The target, a helix-turn-helix domain-containing protein from the Bacteroidota/Chlorobiota group: MNSLGERIRNLRESKDLLLGQVTAYLEIDTALLSKMERGARRLTREQVVALSKHFGVDEKDLLTLWLSDKILNSVKDDKYAALALNKATELLTNKA

The starting design, an 82-residue minibinder: SSLGEMSYEELLQRARRLLRRFRRKAEAAGDTENLQIADAIASSIDRLEEAVKRGFDEDAAKVLLRVIIVILERDIRRIDAQ

The two are predicted to dock like this:
């Protein structure tokens, strides 16, 4: 899953920006940003926040995609992923 | 890949459609382990929906629903490969 990278590419293209115009802001090269947009590299939290400022979107919108991708990467192809997710969901949604 | 652009309601509906497909395949195969997995996923979806009704953060629920969808797609592919 590469939901953050796809979102970043869509934002960049919707503003008619080339990779180089975004990389100048982030101080990374175009090859690295291209890999991040395709999901071959993960962004740091700081880079995601910087992108949200650059594109003028709420950082929550990008960080939720980033976290979704991180969770999926953590479970990989584990056969117990669904059971682990069920327990995590229970813990996260349990309210007094 | 529109998964990152989907609304909470769209994600919920997609997760439930995939769950029905996965459960039907597990039932047809007589696969009790996958039926237990389907029950766990069903519980997760139901808990998330109820939690959102009580004020749980909808964006957090979207994160979990996207994870559920990817897991379901992989588990369907695993059954189909048997």
């Amino acid at each position: 899953m590469n939901s953050l990278g796809e979102r970043i590419r869509n934002l960049r293209e919707s503003k008619d920006l080339l990779l180089g115009q975004v990389t100048a802001y982030l101080e990374i090269d175009t090859a690295l940003l291209s890999k991040m947009e395709r999901g071959a590299r993960r962004l740091t939290r700081e880079q995601v926040v910087a992108l949200s400022k650059h594109f003028g979107v709420d950082e929550k919108d990008l960080l939720t995609l980033w976290l979704s991708d991180k969770i999926l990467n953590s479970v990989k192809d584990d056969k117990y992923a669904a059971l682990a997710l069920n327990k995590a969901t229970e813990l996260l949604t349990n309210k007094a | 890949s529109s998964l990152g652009e989907m609304s909470y309601e769209e994600l919920l509906q997609r997760a439930r459609r995939l769950l029905r497909r996965f459960r039907r395949k597990a039932e047809a195969a007589g696969d009790t382990e996958n039926l237990q997995i389907a029950d766990a996923i069903a519980s997760s979806i139901d808990r998330l929906e109820e939690a959102v009704k009580r004020g749980f953060d909808e964006d957090a629920a979207k994160v979990l629903l996207r994870v559920i969808i990817v897991i379901l797609e992989r588990d369907i592919r695993r059954i189909d490969a048997q």

The binder's second helix lay along target residues Ala82 to Thr93, while its third crossed Lys60 to Leu72 and reached the Lys76–Asp77 loop. None of these binders was made or assayed, so all structures and binding effects are predictions.

Round 1 introduced p.Arg78Tyr in the third helix, where the arginine had hydrogen-bonded to the backbone of target Asp77. Predicted affinity was essentially unchanged, and the starting design remained the running best. The tyrosine found no lasting partner, suggesting that the original bond contributed little.

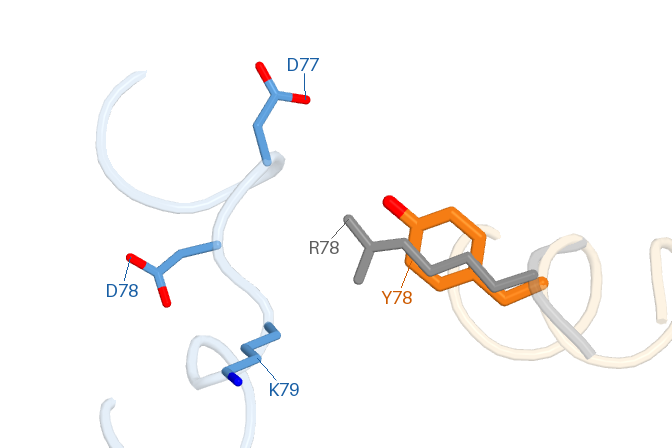
Mutation p.Arg78Tyr near target Asp77, Asp78 and Lys79, with the old side chain gray, the new one orange and target residues blue. Here and below, any dashes link polar atoms that lie close in one sampled model; a bond that most other predictions lack is treated as absent in the text.

Round 2 paired p.Gly4Asn with p.Val63Thr. The loop glycine had grazed target Leu65, and the valine, in the third helix, had rested against target Thr64 and Ser68. The variant was far inferior by the score and could not be placed reliably on the target. A hydroxyl may have been unwelcome where valine offered a methyl group, but the mutations were not separated.

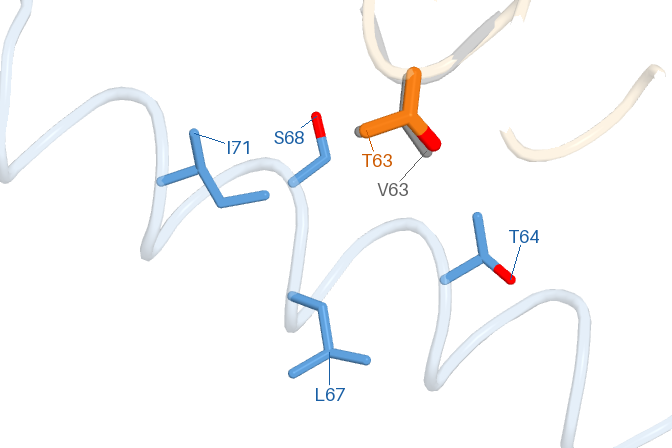
Mutation p.Val63Thr beside target Thr64, Leu67, Ser68 and Ile71.

Round 3 combined p.Phe56Trp, at a loop residue touching target Leu92 and Thr93, with p.Val70Ser, at a third-helix residue touching target Met1 and Leu72. Predicted affinity increased sharply, and both mutations entered the running best. The tryptophan kept both partners, the serine kept only Leu72, and binder Val63 gained a backbone hydrogen bond with target Ser68. The broader ring or a resettled helix could have been responsible.

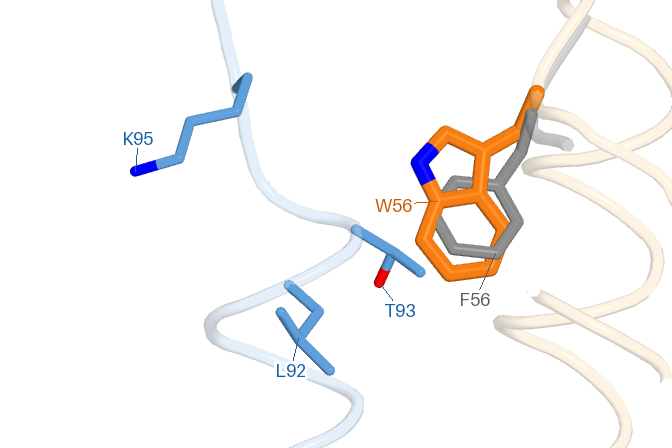
Mutation p.Phe56Trp with target Leu92, Thr93 and Lys95.

Round 4 brought p.Leu48Val and p.Ile68Val, shortening side chains that had met target Thr89 and Leu85, respectively. This was expected to be a much weaker binder and was dropped. Binder Val68 still reached Leu85, but Val48 only skimmed Thr89 and Thr93, and binder Val67 lost target Leu72. Either truncation may have loosened the nonpolar packing.

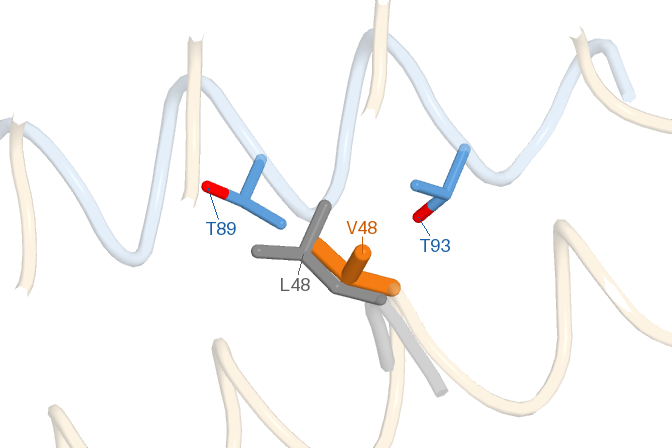
Mutation p.Leu48Val facing target Thr89 and Thr93.

In round 5, p.Arg66Thr replaced a third-helix arginine lying against target Leu65 and Ser68. Predicted affinity was lower than for the running best. Threonine retained only Ser68, and the salt bridge from binder Asp57 to target Lys60 disappeared. The short side chain probably could not span both partners.

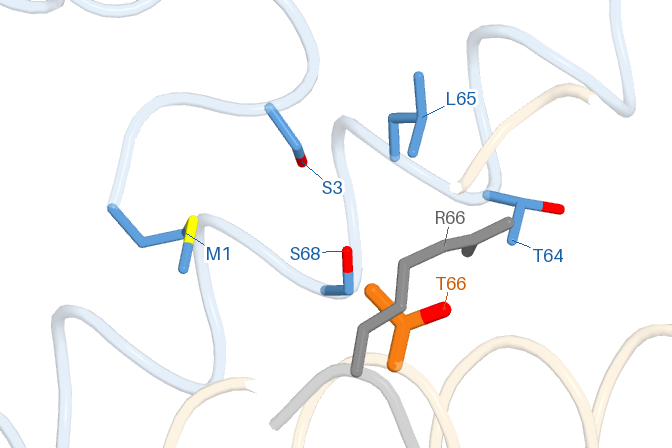
Mutation p.Arg66Thr among target Thr64, Leu65 and Ser68.

Round 6 tested p.Val63Gln alone, at a valine now nestled among target Thr64, Leu67 and Ser68. Predicted affinity fell steeply, and no dependable binding arrangement emerged. Together with round 2, this suggested that the spot suited a compact, nonpolar side chain.

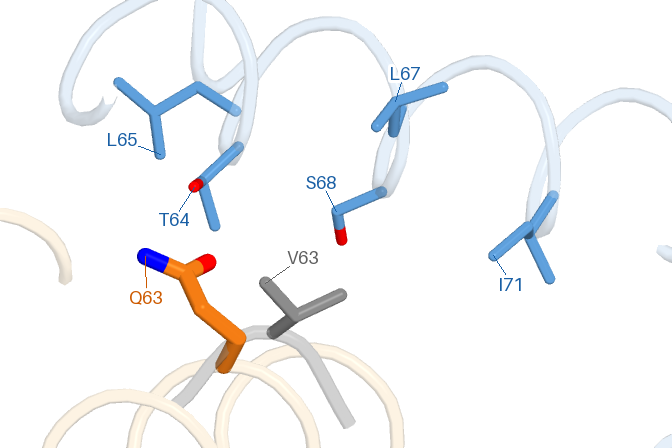
Mutation p.Val63Gln surrounded by target Thr64, Leu67, Ser68 and Ile71.

Round 7 joined p.Leu48Ala to p.Arg78Asp. The leucine had leaned on target Thr89, while the arginine had only brushed target Asp77. The pair was far inferior by the score and was discarded. Neither new residue held onto the target, and binder Trp56 lost target Leu92. Shrinking Leu48 was again a plausible cause, although aspartate near an acidic target loop could also have hurt.

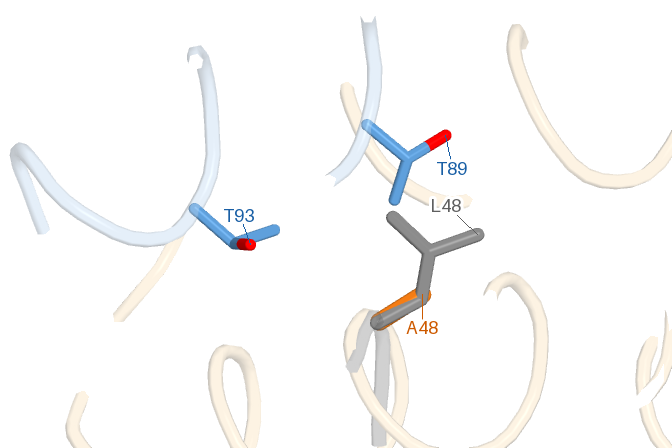
Mutation p.Leu48Ala opposite target Thr89 and Thr93.

The mutations in round 8 were p.Arg54Gln and p.Asp57Trp. The second-helix arginine had hydrogen-bonded to the backbone of target Thr93, and the loop aspartate had formed a salt bridge with target Lys60. Predicted affinity was much lower, leaving the running best unchanged. Both interactions vanished without replacement, though their separate costs were unknown.

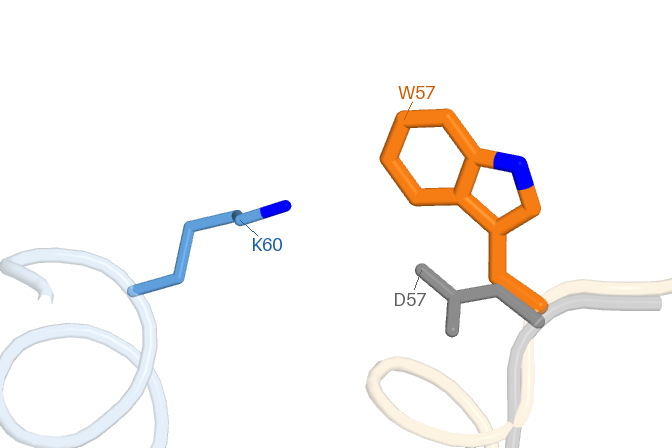
Mutation p.Asp57Trp near target Lys60.

Round 9 made p.Ala51Ile, at a second-helix residue touching target Thr93, and p.Arg66Val, at the arginine spanning target Leu65 and Ser68. The result was expected to be a weaker binder and was set aside. Isoleucine kept Thr93, but valine reached only Ser68, and the bridge from binder Asp57 to target Lys60 broke again. The resemblance to round 5 pointed to position 66, without clearing the isoleucine.

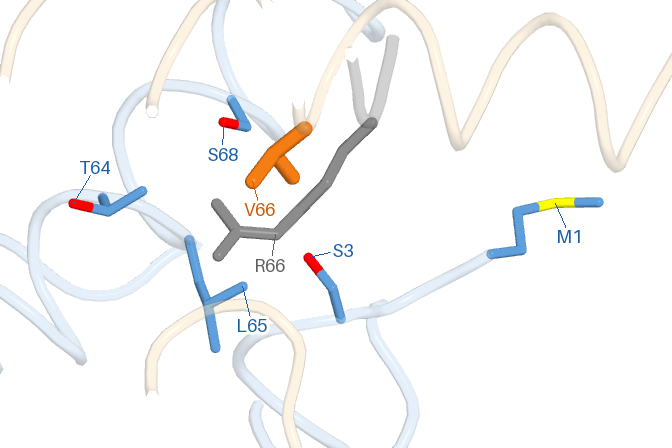
Mutation p.Arg66Val among target Thr64, Leu65 and Ser68.

Round 10 applied p.Gly4Ala to the loop glycine at the fringe of target Leu65. Predicted affinity increased, and the mutation joined the running best. Alanine settled against target Ser3 and Leu65, its methyl group probably filling a small gap.

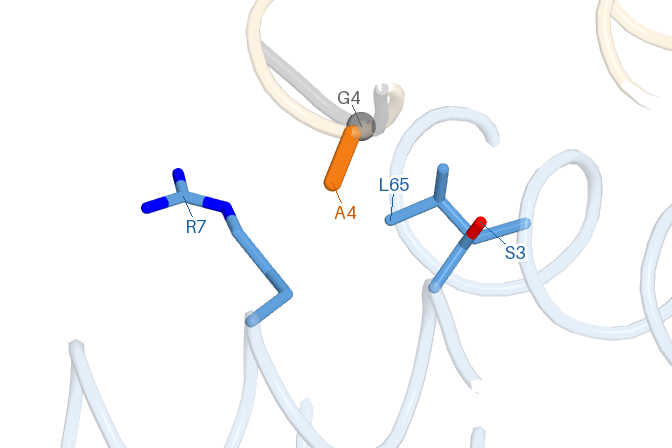
Mutation p.Gly4Ala beside target Ser3, Arg7 and Leu65.

Round 11 changed the neighboring residue with p.Glu5Phe. In the running best, this glutamate made only glancing contact with target Asn10. The variant was superior by the score and was carried forward. Phenylalanine lay against target Arg7 and Asn10, plausibly because an aromatic face can cover the flat ends of those side chains.

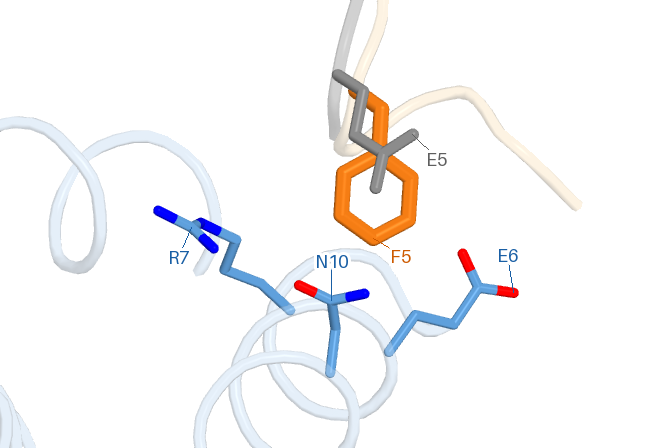
Mutation p.Glu5Phe with target Glu6, Arg7 and Asn10.

In round 12, p.Ala4Leu enlarged the residue resting on target Ser3 and Leu65. Predicted affinity decreased greatly, so alanine stayed. Leucine left both partners for target Arg7, which binder Phe5 then lost. The gap apparently had room for a methyl group but not a longer, branched chain.

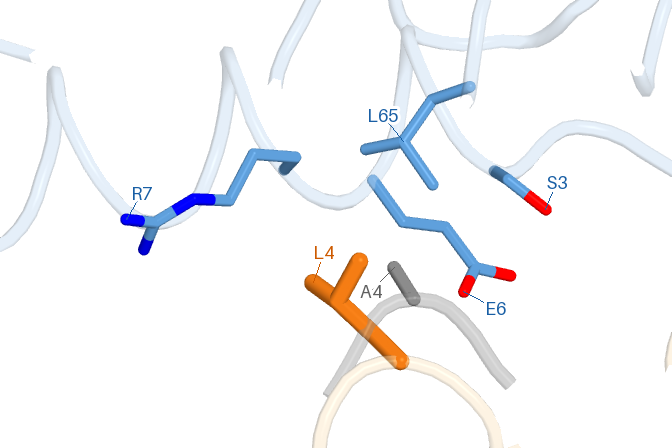
Mutation p.Ala4Leu amid target Ser3, Glu6, Arg7 and Leu65.

Round 13 tried p.Arg78Lys, where the arginine only grazed target Asp77 and Lys79. The variant was comparable by the score, and the running best stood. Lysine preserved the charge but formed no persistent contact, consistent with a peripheral position.

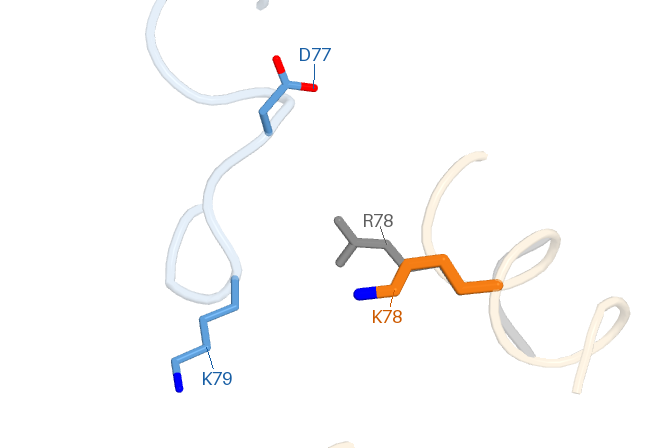
Mutation p.Arg78Lys near target Asp77 and Lys79.

Round 14 replaced the same loosely engaged arginine through p.Arg78Met. Predicted affinity was again about level, and the mutation was not kept. Methionine also stayed clear of the target, so positive charge seemed unnecessary here.

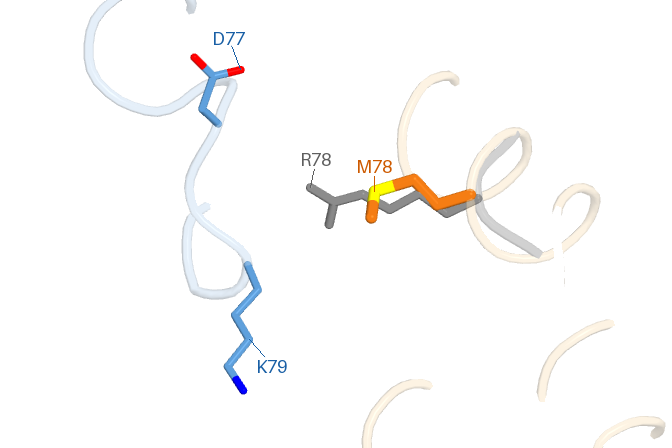
Mutation p.Arg78Met near target Asp77 and Lys79.

Round 15 introduced p.Arg66Lys. The arginine had lain along target Leu65 and Ser68 and now also hydrogen-bonded to the serine. This was expected to be a far weaker binder and was rejected. Lysine kept Leu65 but lost Ser68, and binder Ala4, Phe5 and Asp57 each lost a partner. Charge alone seemed insufficient: of the residues tried, only arginine engaged both Leu65 and Ser68, although the contacts did not explain why lysine fared worse than threonine.

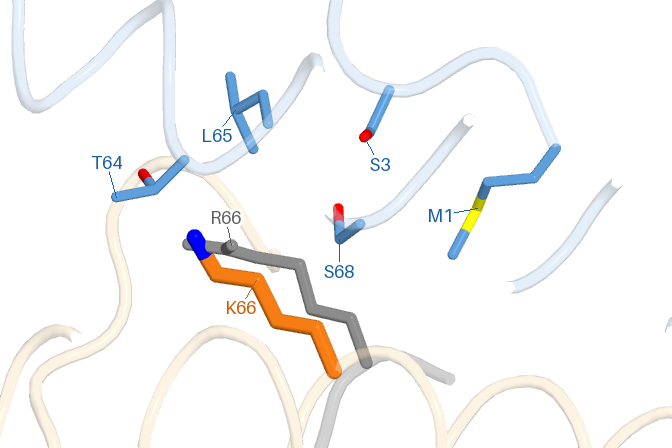
Mutation p.Arg66Lys among target Thr64, Leu65 and Ser68.

Round 16 made p.Ile71Lys in the third helix, where the isoleucine had covered target Ala81 and Ala82. Predicted affinity was far lower, and isoleucine was retained. Lysine still touched both alanines, but binder Ala40, Ser44 and Ile68 lost their packing against target Asn86, Thr89 and Leu85, respectively. A charge on this nonpolar patch probably unsettled the surrounding interface.

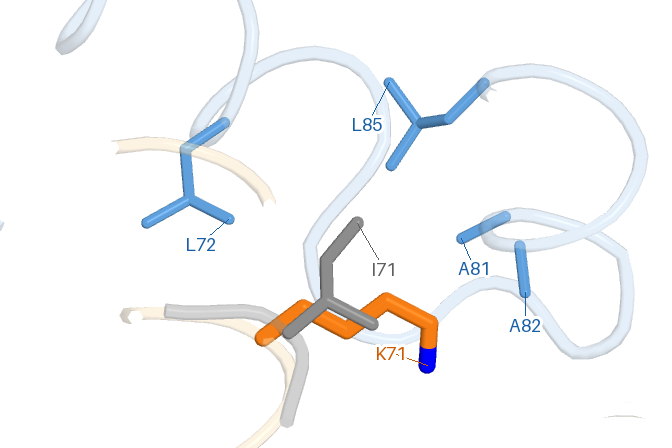
Mutation p.Ile71Lys facing target Leu72, Ala81, Ala82 and Leu85.

The best design overall came from round 11 and carried p.Gly4Ala, p.Glu5Phe, p.Phe56Trp and p.Val70Ser. Its predicted affinity was far higher than the starting design's, and its interface was modelled with confidence.

Its sequence: SSLAFMSYEELLQRARRLLRRFRRKAEAAGDTENLQIADAIASSIDRLEEAVKRGWDEDAAKVLLRVIISILERDIRRIDAQ

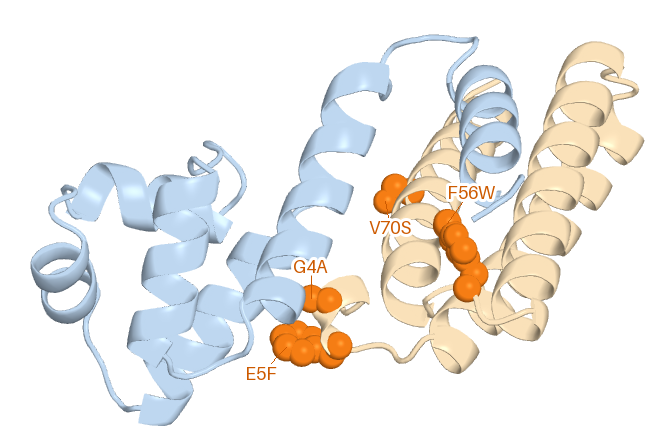
The final complex, with the target pale blue, the binder pale orange and side chains differing from the start as orange spheres.

For this target, the predictions favored a nonpolar center, with binder Val63 against target Thr64, Leu67 and Ser68, and binder Ile71 over target Ala81 and Ala82. Binder Arg66 was preferred for spanning target Leu65 and Ser68. In the binder's N-terminal loop, they favored alanine at position 4 and an aromatic ring at position 5, against target Arg7 and Asn10. Evidence from paired mutations alone supported binder Trp56 with Ser70, full-sized Leu48 and Ile68, and the polar contacts of Arg54 and Asp57. Binder position 78 tolerated tyrosine, lysine or methionine without benefit. The changes to avoid in the binder were a polar side chain at 63, a charge at 71, a bulky residue at 4 and replacement of Arg66, even by lysine.